Substitutions in a minibinder against molybdenum cofactor guanylyltransferase

The target is molybdenum cofactor guanylyltransferase from Corynebacterium: MPGTESFATPDTDFRCDAIVLAGGESRRMGADKAQVRIGEHTMIDLCLAELQTQPTVGRVVVVTPKDLSVPPSVCVTCESPPYGGPVAGIEAGLASLQATDADARSFSTENDFVFVTAVDAPFTSRLLEALWHKWQQIDLEVETTSQSTGVVVVDGEPLCALWRKGELARALQRLPSTRNVSVRRLIREASATPIQLTSAKQHWCAQDYDTPADVAQLRARLLGDVAAE

The starting binder has 78 residues: SEEEREREELRIMEEVREEARRLWRELGDSEEAKERIREFMRSKGVDVREVRVNFYNGYLYVMFEFNDDPLIVIVKKQ

All structures and effects on binding here are computed predictions, not measurements.

In the binder, M63 on strand 2 rests against target E50, while I74 on strand 3 contacts target H41 and L222 and pairs its backbone with target L223 and D225. Would M63R+I74N likely compromise the binder's hold? Yes, severely, by prediction. No reliable complex emerges. Polar side chains may cost nonpolar packing, though neither substitution can be blamed alone.

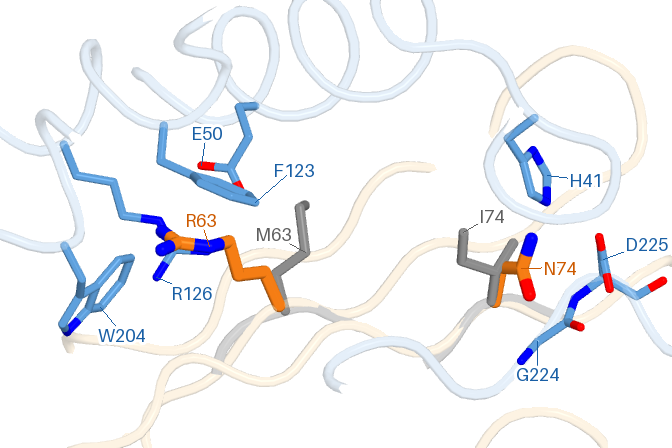
M63R+I74N, overlaid on the starting pose near target H41 and E50, with old side chains gray, new ones orange and target residues blue. Each close-up shows one of several predicted models, with close polar atoms joined by dashes; a bond that most other predictions lack is treated as absent in the text.

On binder strand 3, P70 lies against target W204 and R221, and I72 touches target F123 and L222 while its backbone pairs with target R221 and L223. Would P70A+I72A be a stronger or a weaker candidate? Far weaker, the prediction suggests. Its placement is uncertain. Alanine can still form backbone hydrogen bonds, so lost side-chain packing is a likelier cause.

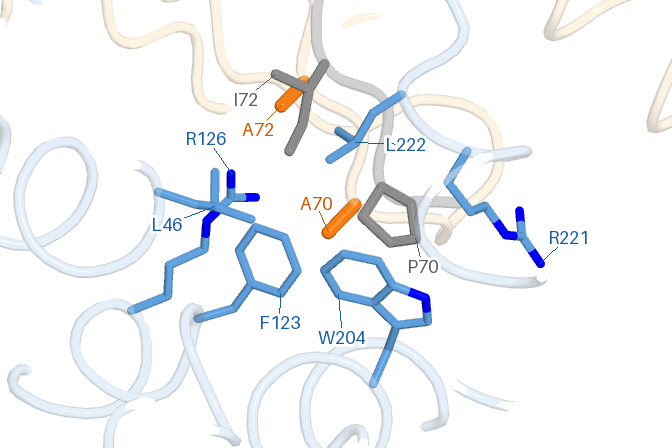
P70A+I72A near target F123, W204, R221 and L222.

Binder E14 on helix 1 touches target L223, and N54 on strand 1 meets target T53 and hydrogen-bonds to the backbone of target A49. Good or bad for binding: E14K+N54A? Good, as modelled, and this design becomes the parent sequence. K14 still touches target L223, while A54 only grazes the target helix. Binder F55 gains a backbone hydrogen bond to target Q52, which binder Y56 stops touching. A smaller residue may let the strand settle, but the two effects cannot be separated.

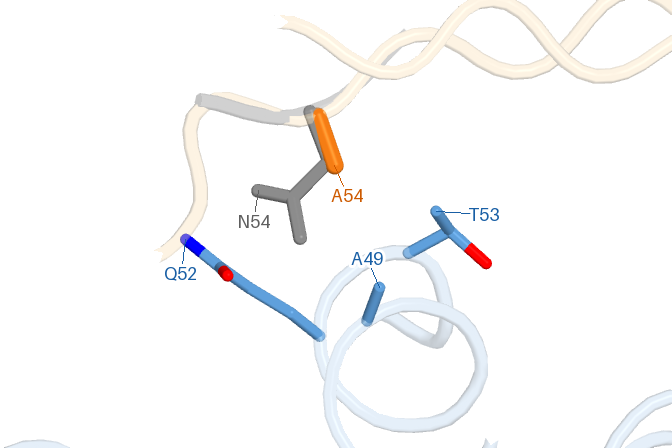
N54A beside target A49, Q52 and T53.

Among binder loop residues, V46 has no lasting target contact, and E50 forms a salt bridge with target K201. Would V46I+E50P likely loosen the hold? Yes, it is predicted to. Neither new residue keeps contact with the target. Proline may restrict the loop, or isoleucine may disturb the binder's own packing.

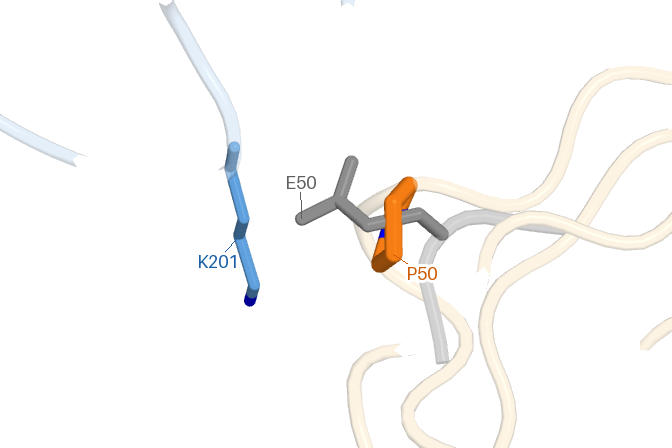
E50P near target K201.

Binder N57 sits in a loop without consistently reaching the target. Would N57K make a stronger or a weaker candidate? Stronger, the model suggests, and it joins the parent sequence. K57 forms a salt bridge with target D45, hydrogen-bonds to target S69 and rests against target P71. Lysine's length and positive charge probably bring this partly acidic patch within reach.

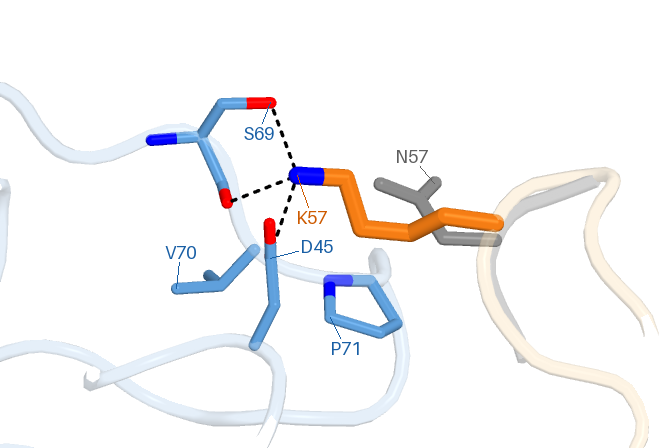
N57K with target D45, S69, V70 and P71.

On binder strand 3, V73 and V75 just brush target L223 and D225, respectively. Good or bad for binding: V73A+V75A? Neither, by prediction, so the parent sequence stays. The alanines make similarly faint contacts, suggesting that the valine side chains add little to the interface.

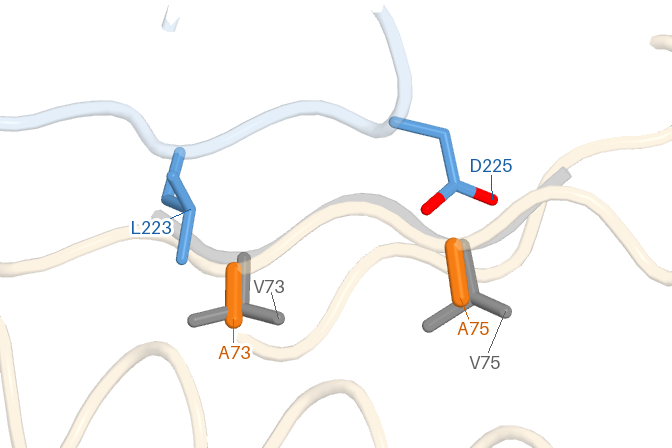
V73A+V75A near target L223 and D225.

Binder E9 on helix 1 has no persistent target partner, whereas binder E50 pairs with target K201. Would E9K+E50Y likely compromise the hold? Yes, a weaker hold is expected. K9 finds no partner, and Y50 only skims target K201. The salt bridge is gone, but tyrosine's bulk or the helix's charge reversal could equally be responsible.

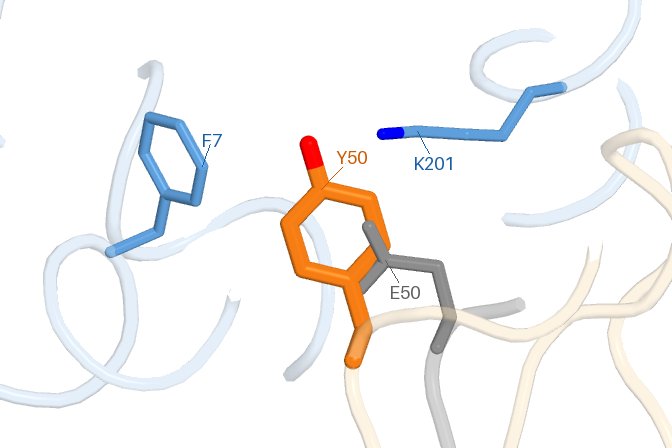
E50Y near target F7 and K201.

Y61 on binder strand 2 hydrogen-bonds to target H41 and covers target A49. Would Y61V be a stronger or a weaker candidate? Much weaker, as computed. V61 scarcely reaches target H41 and loses both interactions. This lone substitution suggests that the site needs tyrosine's reach, with a ring for packing and a hydroxyl for bonding.

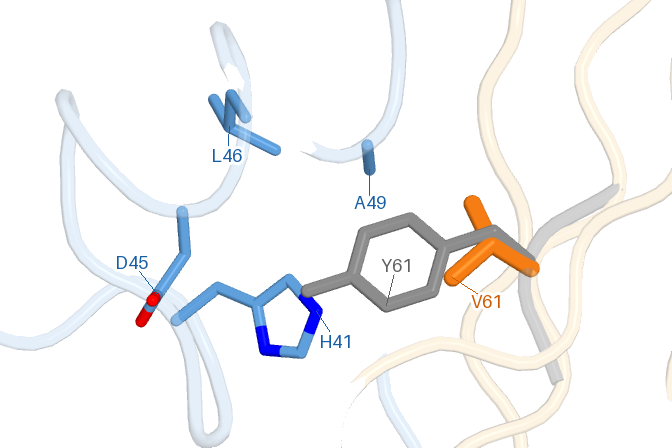
Y61V among target H41, D45, L46 and A49.

Binder A54 lightly touches target A49, Q52 and T53, as binder V75 does target D225. Good or bad for binding: A54Y+V75Y? Very bad, in the prediction. There is no dependable bound arrangement to inspect. A ring at position 54 may crowd the target helix, though Y75 could contribute.

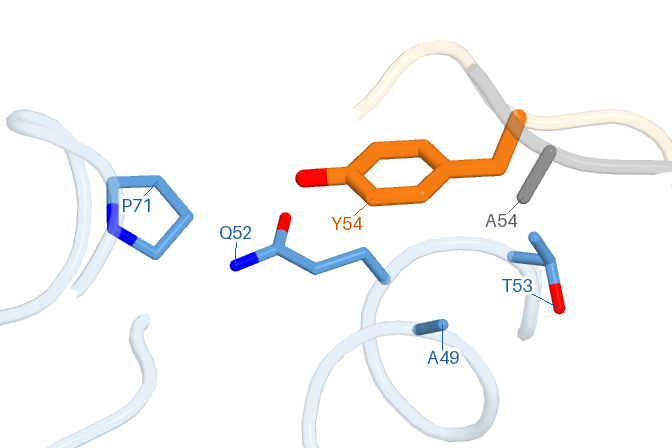
A54Y beside target A49, Q52 and T53.

R52 on binder strand 1 forms a salt bridge with target E50 and a hydrogen bond with target T53, but lies near the similarly charged target R126. Binder I74 contacts target H41 and L222. Would R52T+I74V likely weaken the hold? Yes, the predicted loss is large. T52 hydrogen-bonds to target E50 and R126, V74 retains isoleucine's partners, and binder E65 leaves target W204. The missing salt bridge or thinner packing may matter, but the contacts do not readily explain so large a drop.

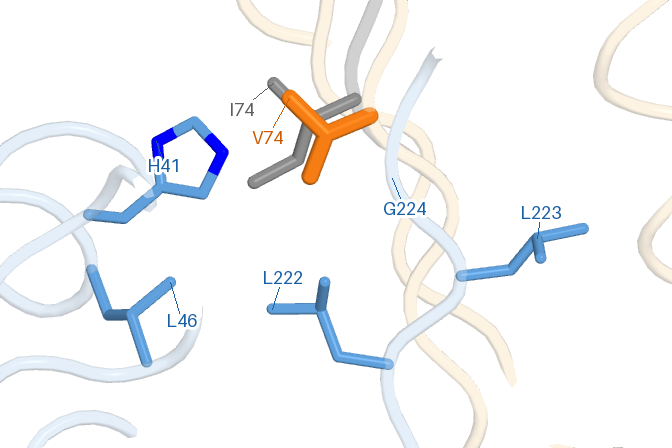
I74V with target H41, L46, L222 and L223.

Binder K57 engages target D45, S69 and P71, while Y59 on strand 2 hydrogen-bonds to target E40 and leans on target H41. Would K57H+Y59L be a stronger or a weaker candidate? Far weaker, it appears from the model. H57 still bonds to target S69 and L59 still touches target H41, but the links to both acidic residues vanish. Mostly neutral histidine and nonpolar leucine are probably poor partners for them.

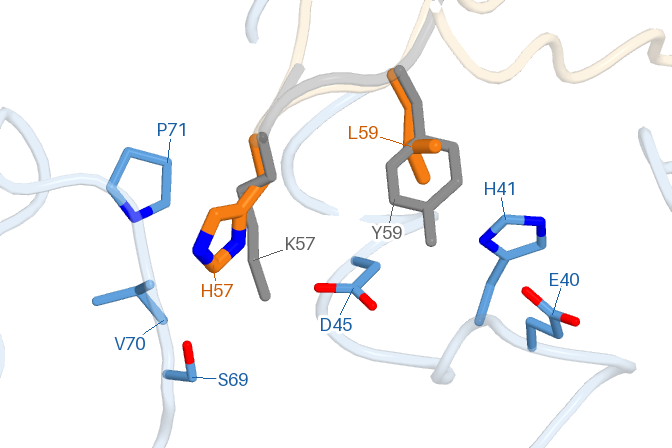
K57H+Y59L near target E40, H41, D45 and S69.

Y56 on binder strand 1 hydrogen-bonds to target D45 and nestles among target L48, A49 and P71. Binder I72 meets target F123 and L222. Good or bad for binding: Y56V+I72D? Very bad, by prediction, with no trustworthy placement. Valine probably underfills the tyrosine site, and aspartate would put a charge against nonpolar residues. Either might suffice.

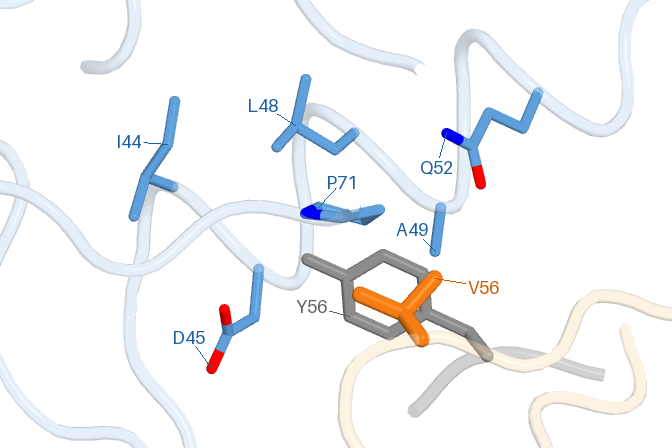
Y56V among target D45, L48, A49 and P71.

Binder M63 lies against target E50, and binder I72 against target F123 and L222. Would M63E+I72V likely compromise the hold? Yes, the computed hold is much poorer. The complex cannot be placed reliably. Glutamate may repel target E50, and valine may leave a gap, but their shares are unknown.

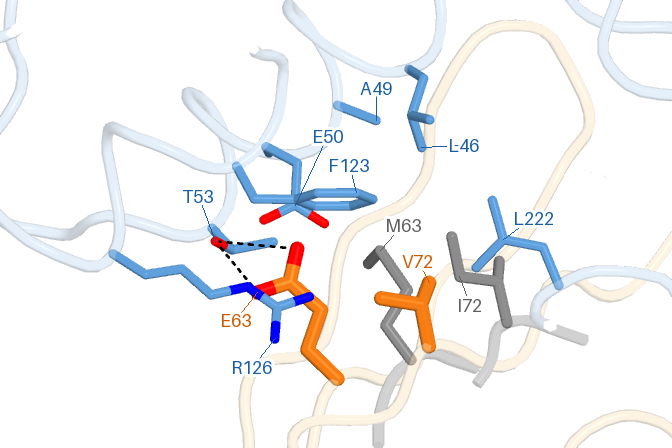
M63E+I72V near target E50, F123 and L222.

Binder E50 bridges to target K201, and V53 on strand 1 grazes target T53. Would E50S+V53L be a stronger or a weaker candidate? Neither; it is predicted to be about equivalent and is not kept. S50 loses the salt bridge, while L53 remains marginal. Unless new contacts elsewhere compensate, that bridge seems dispensable, so its loss alone probably does not explain the proline and tyrosine designs.

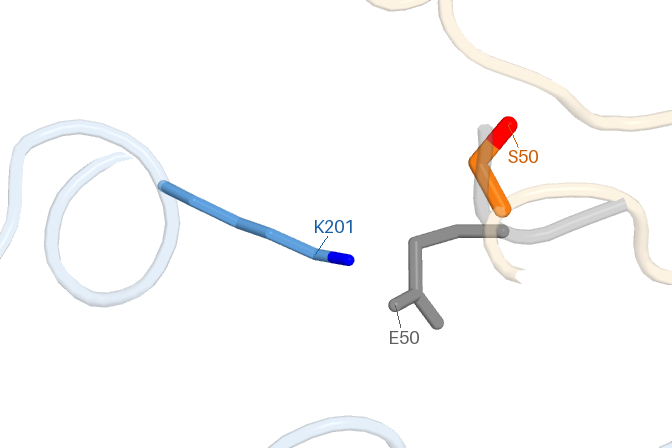
E50S near target K201.

On binder strand 3, D69 forms a salt bridge with target R221, and V75 hardly reaches target D225. Good or bad for binding: D69Q+V75K? Good, as predicted, and both are kept. Q69 stays against target R221 without the bridge, while K75 forms one with target D225. Binder E50 and M63 gain bonds to target R126, although binder I72 leaves target F123 and binder I74 loses its backbone bond to target D225. The new charge pairing plausibly helps, but neither substitution is tested alone.

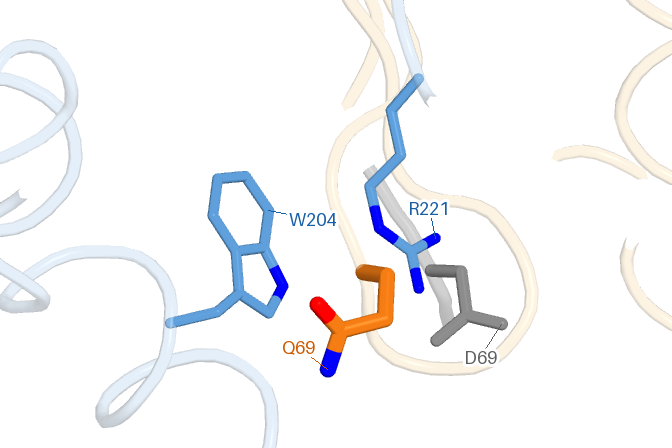
D69Q beside target W204 and R221.

The best design overall carries E14K+N54A+N57K+D69Q+V75K and is predicted to bind far better than the start, with a confidently modelled interface: SEEEREREELRIMKEVREEARRLWRELGDSEEAKERIREFMRSKGVDVREVRVAFYKGYLYVMFEFNDQPLIVIKKKQ

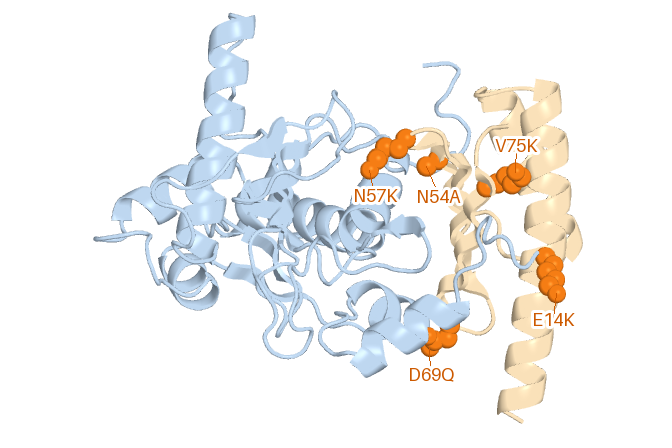
The final complex, with the target pale blue, the binder pale orange and side chains that differ from the start as orange spheres.

The predictions favor a binder whose strands cover the target helix around D45 and A49, with strand 3 pairing along the backbone of target R221 to L223. The clearest side-chain preferences are tyrosine at binder position 61, reaching target H41, and lysine at 57, meeting target D45. Paired substitutions suggest, less directly, keeping the binder's Y56 and Y59 for packing and polar reach, its nonpolar M63, P70, I72 and I74, and its R52. They also favor a small residue at binder position 54 and a lysine at 75 facing target D225, which arrive alongside K14 and Q69, respectively.

Binder positions 53 and 73 appear more forgiving, and position 50 accepts serine, though designs with proline or tyrosine there fare worse. The predictions disfavor shortening the interface tyrosines, adding bulk at 54, and putting smaller, polar or charged side chains in place of the binder's central nonpolar residues.